Reshaping a minibinder for a DinB-like protein from Planococcus

The starting design is a 68-residue minibinder that lays its third helix, and the loop leading into it, against a DinB-like domain-containing protein from Planococcus.

Target sequence, possibly one domain of the protein: MEQQQVLQAFDDYEVYMESLQKTLSESDDAHKPIADGKWSIAQMVMHLAEWDRFIRSERLPHMEEGAHLDPLPEVDEFNRRAIDKADTMDFSSIVTQAIEERRLLRERLASATPSQWNAVFYVGDKNMTMGRYFGDLAEHDAHHFKQIDTFLT

Starting design: SRRSPRARRALETLRRVAAEVKRTGSLSDEDRRAAKAAFRELDEAGESFDKEVTSLHFYLWVEAGLSR

The two are predicted to dock like this:
């Protein structure tokens, strides 16, 4: 994915989160599981925010030509910690954190040179570029937005 | 059971594919197709907010390159 397309998708993320915050700011429904044994919207948003923070701090600095990235932490355990944290915070604060983490990540991507953007690094045996990695992250976001929208309508 | 047989099989497929990617570091074309179909089944079954489905989605989509 081209750099500007990724930056646009990140801007769309922020717009989406601002709208979601406005829609649910006076409701406790954001913390209710959407069904028994499922996440709430608040837990979903915290999941997105915590992975943005991890990617910005622990993965992005290593995305260099020829680099092999370390394995992820255990994803189930990481997500469990994120949802536990969400349960201690009001929804408006969770969304503010998600917006802040996305903005910090966007700044790093916006400053990337063409050489950095096109550098080939490795996740396991799969070659990657920043364009592919962050394009895939944006698709992951859009997947969750579609599911949230379906629930709310 | 809470989860339909079709949704249960879809989840089992995702578990197998994720375990294989963790073991080998790669995602075959066959497993990519199987995982995409499994996610569609789980979405149709209303399982998108399930904690395990969400974790598998992040892992396969973002880190394993499932999107293609």

In the binder's loop, F49 settles among target residues including I34, M44 and I148, while E47 and D50 form salt bridges with target K38. Along the helix, K51 and T54 lie against target W39, and H57, F58, W61 and V62 surround target H140.

The structures and binding effects described here are a model's predictions, plausible but never measured. Each design is made from the template, meaning the best design so far, and compared with it. Replacements are always in the binder.

1. H57Q with F58N is predicted to bind far worse than the starting design. In the template, H57 rests on target H140 and H143, and F58 sits among target H47, W51, L72, V75 and H140. With both rings exchanged for polar amides, the model cannot place the binder reliably. Lost aromatic packing is a likely cause, though the two effects cannot be separated.

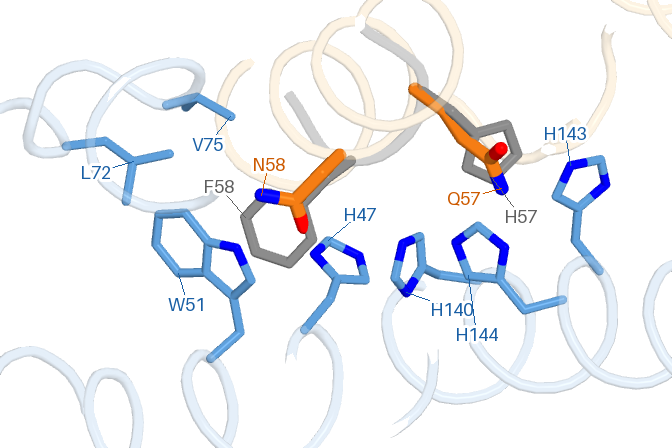
H57Q and F58N, overlaid on the template's pose near target H47, W51, H140 and H143, with old side chains gray, new ones orange and target residues blue. In every panel, a dashed line is a polar contact in that particular model; only those that persist from model to model count as bonds in the text.

2. E63Y underperforms in silico. The glutamate, late in the third helix, makes a salt bridge with target R59 and touches target L72 and V123. Tyrosine cannot supply that negative charge, which may account for the drop, but the modelled complex is too uncertain to show where its ring goes.

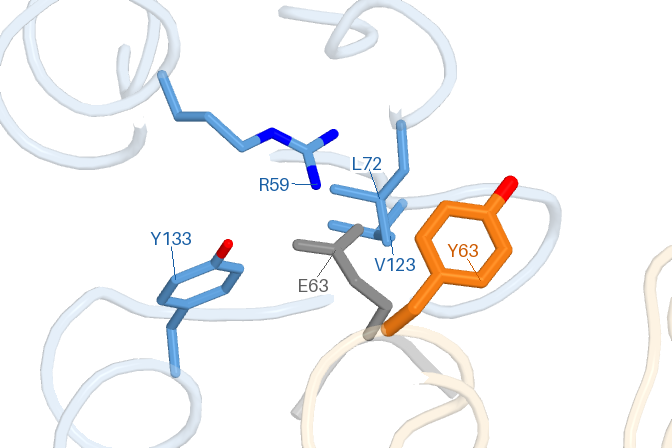
E63Y beside target R59, L72, V123 and Y133.

3. D43S is predicted to be harmless but brings no gain, so the template stays. This aspartate in the second helix only grazes target H143 and Q147, and serine makes no consistent contact. Binder W61 also stops packing against target E139, at no apparent cost.

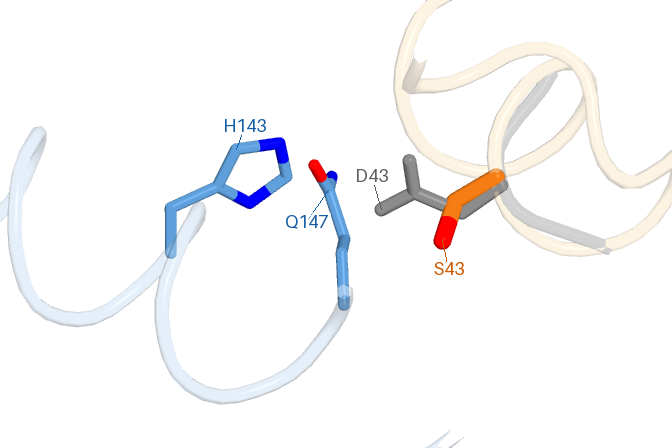
D43S with target H143 and Q147.

4. F49M performs about as well as the template in silico and is not adopted. The loop phenylalanine contacts target I34, the stretch from K38 to I41, M44, Q147 and I148. Methionine keeps only I34, M44 and Q147 of these, but preserves the backbone hydrogen bond to target W39, and the backbone of binder S48 gains a bond to target Q147. A flexible hydrophobic chain seems able to cover the essential part of this pocket.

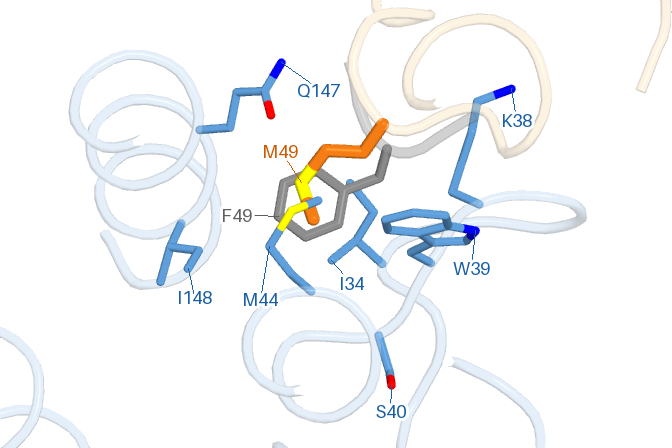
F49M among target I34, W39, M44, Q147 and I148.

5. Together, F49L and T54Q are predicted to be harmful. Leucine retains target I34, M44 and the backbone bond to W39, but gives up the rest of the pocket. At helix position 54, glutamine leaves target H47 and hydrogen bonds to target H144 and Q147. The new polar contacts may not repay the lost packing, although neither replacement is tested alone.

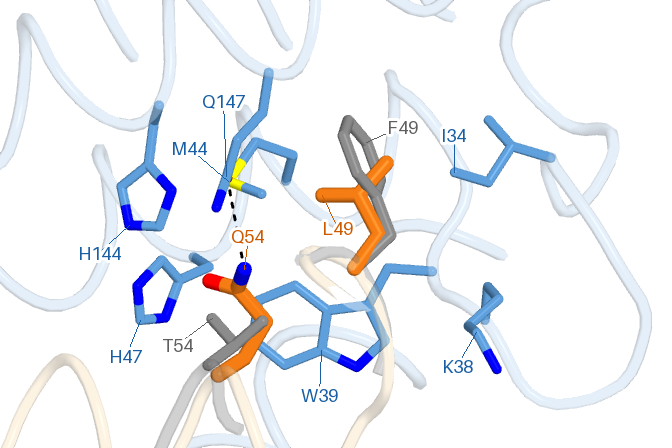
F49L and T54Q near target I34, W39, M44, H47, H144 and Q147.

6. The design combining F49Q and E63Y underperforms by a wide margin in silico. It removes both the ring that packs against target I34 and M44 and the charge that pairs with target R59, and no dependable binding arrangement emerges. Since E63Y alone costs less, a polar amide in the largely hydrophobic pocket probably adds to the damage.

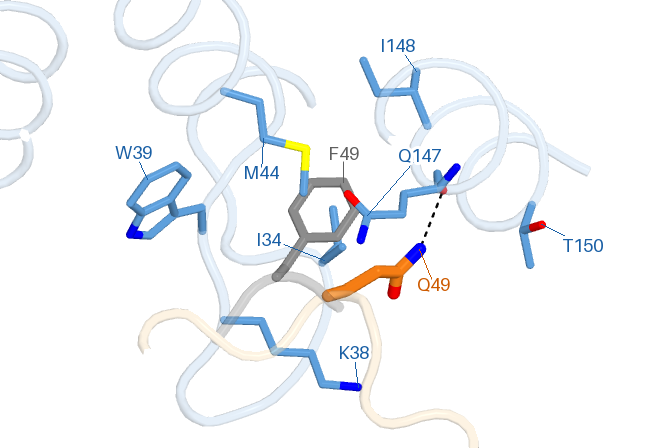
F49Q with target I34, W39, M44, Q147 and I148.

7. With G25D and D50Q, predicted binding is much worse. In the template, the loop residue G25 shares a backbone hydrogen bond with target D125, and D50 pairs with target K38. The new design's placement is unresolved. An aspartate at 25 might repel target D125 or strain a turn suited to glycine, while glutamine at 50 cannot form a salt bridge.

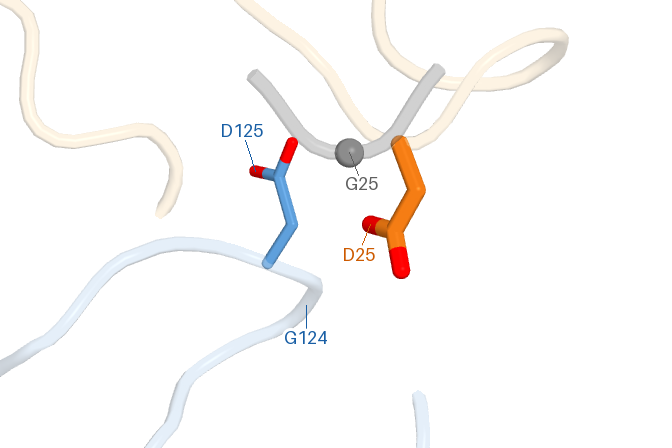
G25D next to target G124 and D125.

8. K51F greatly outperforms the starting design in silico and becomes the template. Lysine, near the start of the third helix, packs only against target W39. Phenylalanine keeps that contact and reaches D76, N79, R80 and I83 on a target helix. The ring appears to fill an underused space, and removing a positive charge near target R80 may help too.

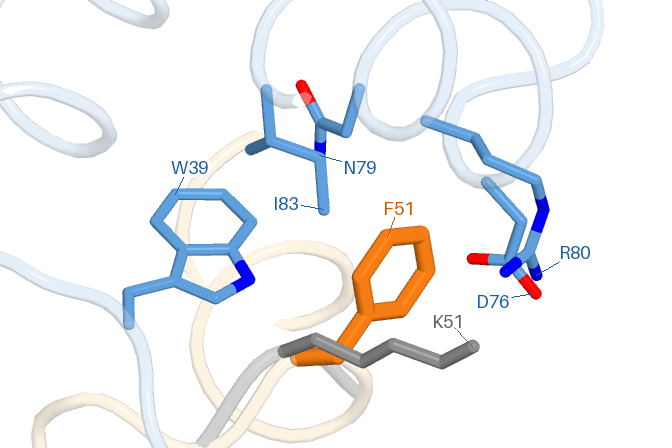
K51F among target W39, D76, N79, R80 and I83.

9. V62H is predicted to be very harmful. The helix valine nestles against target Y133, L137 and H140. Histidine touches target L72 and hydrogen bonds to Y133, but loses L137 and H140, while binder H57 parts from target H143. This spot seems to suit a compact nonpolar side chain better than a larger polar ring.

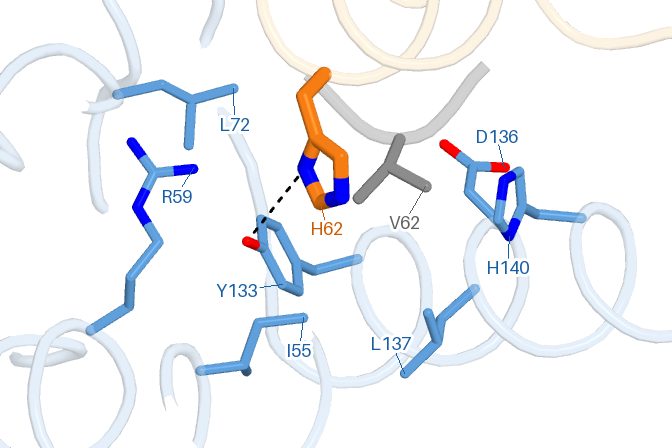
V62H near target L72, Y133, L137 and H140.

10. F51E with T54I is predicted to bind better, and both replacements enter the template. Glutamate gives up the ring's broad packing but stays on target W39 and forms a salt bridge with target R80. Isoleucine keeps threonine's contacts with target W39 and H47 and adds M44 and H144. Either the charge pairing or the fuller hydrophobic packing could drive the gain, so this does not show that glutamate alone beats phenylalanine.

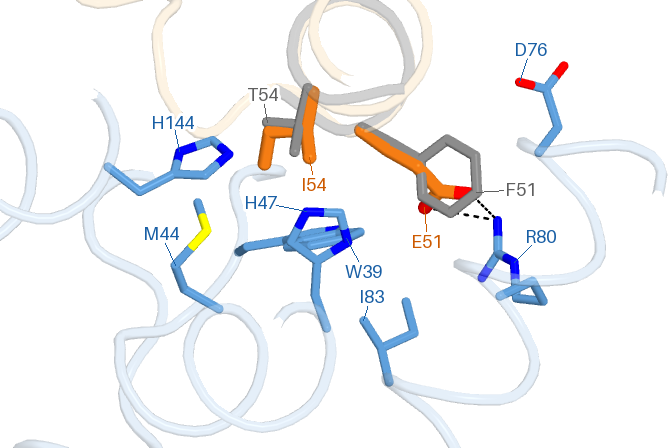
F51E and T54I with target W39, M44, H47, R80 and H144.

11. F49I sharply underperforms the template in silico. Isoleucine still touches target I34, M44 and Q147, but loses I148, S40 and W39, including the backbone bond to W39. In the helix, binder I54 loses target M44 and binder F58 loses target H47. Branching close to the backbone may shift the loop and disturb the helix that follows.

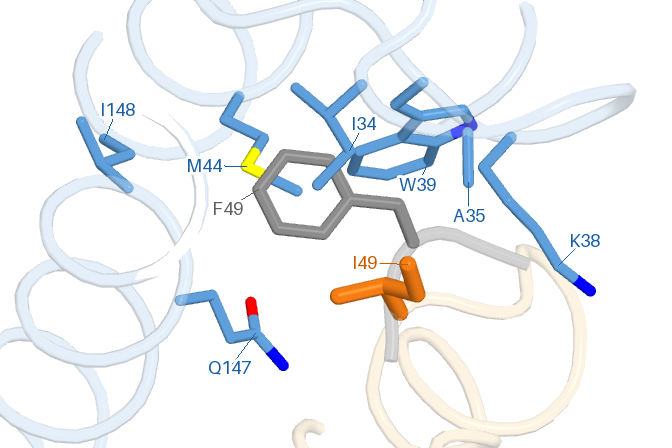
F49I among target I34, K38, W39, M44 and Q147.

12. For F49Y, the prediction is worse binding. Tyrosine keeps the backbone bond to target W39 and much of the packing. It also gains target K38 and a hydrogen bond to the backbone of target I148, while no longer packing against S40 or I148. These contacts do not clearly explain the decline, though the added hydroxyl may be awkward to bury.

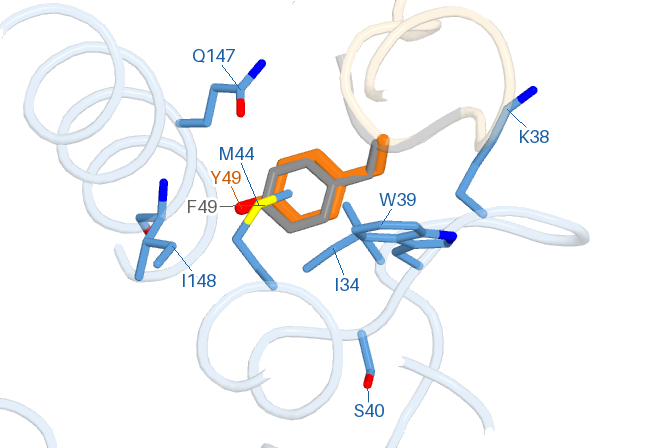
F49Y beside target I34, W39, S40, M44 and I148.

13. F58P is predicted to bind far worse. The ring that lies against target H47, W51, L72, V75 and H140 is gone, and the model finds no convincing way to seat the binder. Proline also lacks the backbone NH needed for helical hydrogen bonding, so it may distort the main binding helix.

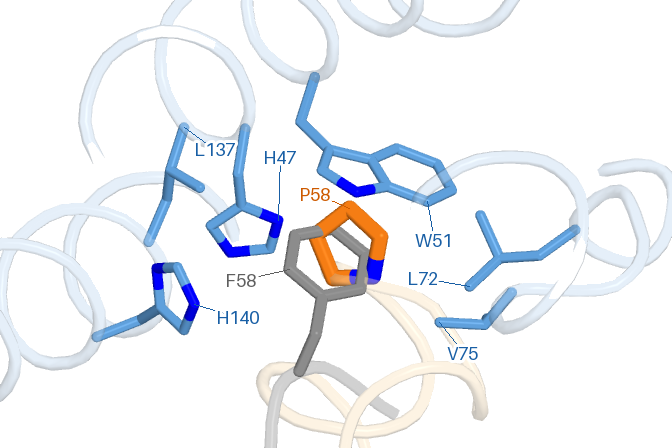
F58P, overlaid on the template's pose, with target H47, W51, L72, V75 and H140.

14. Pairing D50Q with H57Y leaves predicted binding about the same, and neither is kept. Glutamine still lies against target K38 but loses the salt bridge, while tyrosine covers target H140 and H143 as histidine does. Both could be neutral, or a loss and a gain could cancel. That D50Q is tolerated here casts suspicion on G25D in design 7.

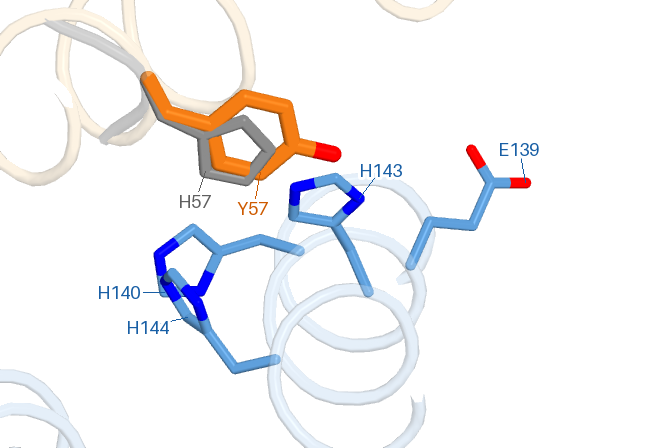
H57Y with target E139, H140, H143 and H144.

15. H57F is predicted to be helpful and joins the template. Phenylalanine maintains the packing against target H140 and H143 and extends it to H144. Elsewhere, binder W61 gains a hydrogen bond to the backbone of target D136, and binder S48 loses one to target Q147. The target's histidine cluster seems to offer a good packing surface for a slightly larger, nonpolar ring.

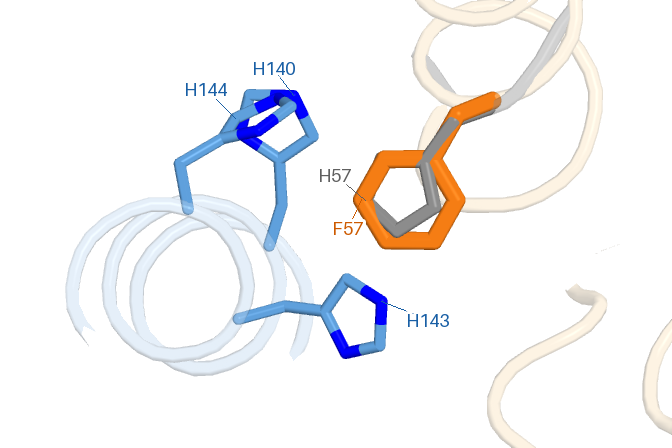
H57F beside target H140, H143 and H144.

16. The design carrying D50T and E51D underperforms in silico. Threonine touches target K38 without pairing with its charge. Aspartate, a carbon shorter than glutamate, loses the salt bridge to target R80 and trades packing on target W39 for a hydrogen bond. Binder I54 also loses target H144. The missing salt bridges are a plausible cause, but each replacement's share is unknown.

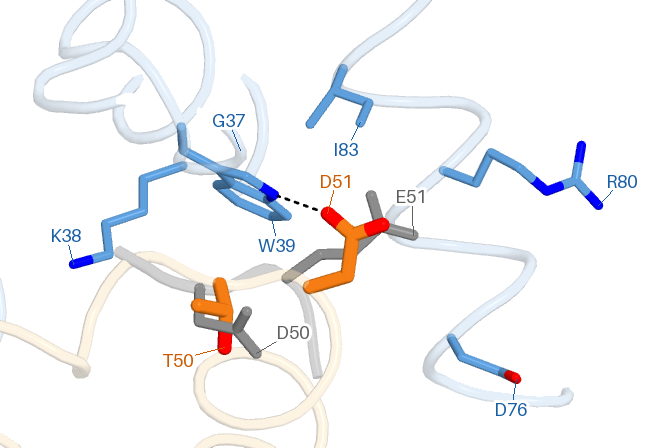
D50T and E51D near target K38, W39 and R80.

17. F58V is predicted to be strongly harmful. Valine reaches target W51 and V75 but not H47, L72 or H140, and the neighboring binder Y59 loses its contact with target V75. Hydrophobicity alone is apparently insufficient here, since spanning this pocket seems to take a large side chain.

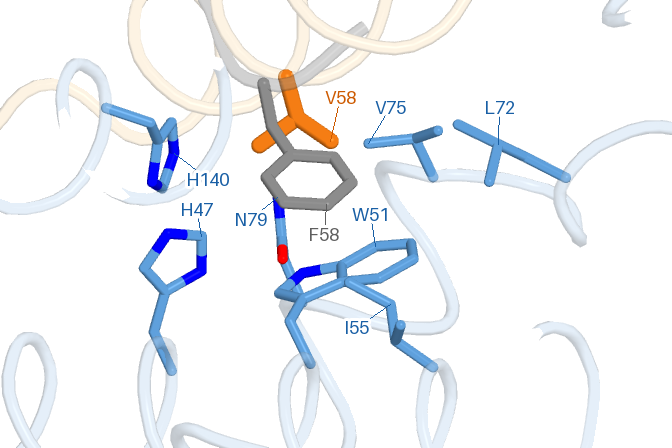
F58V among target H47, W51, L72, V75 and H140.

18. D50W is predicted to bind much worse than the template. Tryptophan lies against target G37 and K38, and the aspartate's salt bridge to K38 disappears. Design 14 loses that bridge with little net effect, so charge is probably only part of the explanation. A bulky ring may fit poorly where the two loops meet, though the contacts do not establish this.

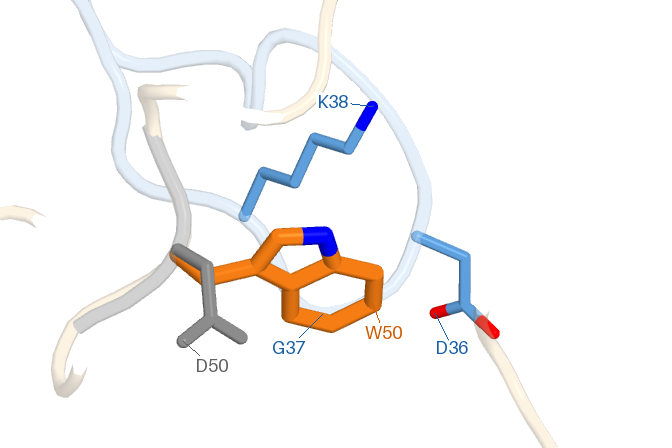
D50W next to target D36, G37 and K38.

The best design overall is design 15, which differs from the start by K51E, T54I and H57F. It is predicted to bind far better than the starting design, and its interface is modelled with confidence.

Final design: SRRSPRARRALETLRRVAAEVKRTGSLSDEDRRAAKAAFRELDEAGESFDEEVISLFFYLWVEAGLSR

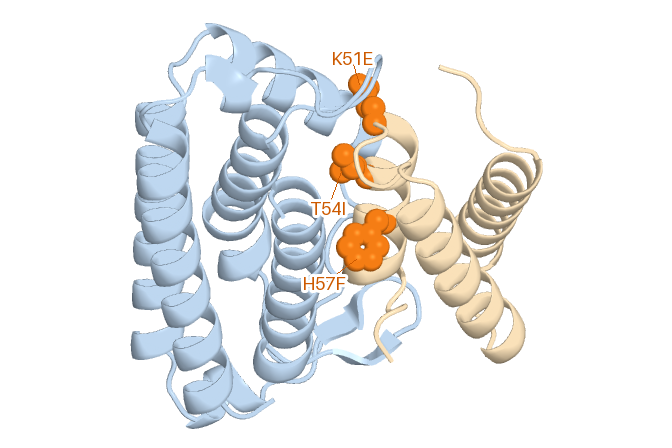
The whole final complex, with the target pale blue, the binder pale orange and the side chains that differ from the start as orange spheres.

Against this target, the predictions favor a hydrophobic anchor in the binder's loop, followed by a closely packed helix face. Binder position 49 suits phenylalanine or methionine, set against target I34 and M44 with the backbone bonded to target W39. Position 58 favors phenylalanine, which spans the pocket around target H47, W51 and H140. Phenylalanine at 57 fits the target's histidine cluster, and compact valine suits 62.

At binder position 51, phenylalanine is strongly preferred to lysine, and glutamate facing target R80 does better still when accompanied by isoleucine at 54. The best design also keeps acidic residues at 50 and 63, opposite target K38 and R59.

The predictions argue against valine or proline at 58, isoleucine or tyrosine at 49, histidine at 62, tryptophan at 50 and tyrosine at 63. Polar amides at the aromatic anchors and aspartate at 25 are also suspect, though they appear only in paired replacements. Throughout, a new hydrogen bond is a poor guide to predicted improvement when it comes at the expense of packing.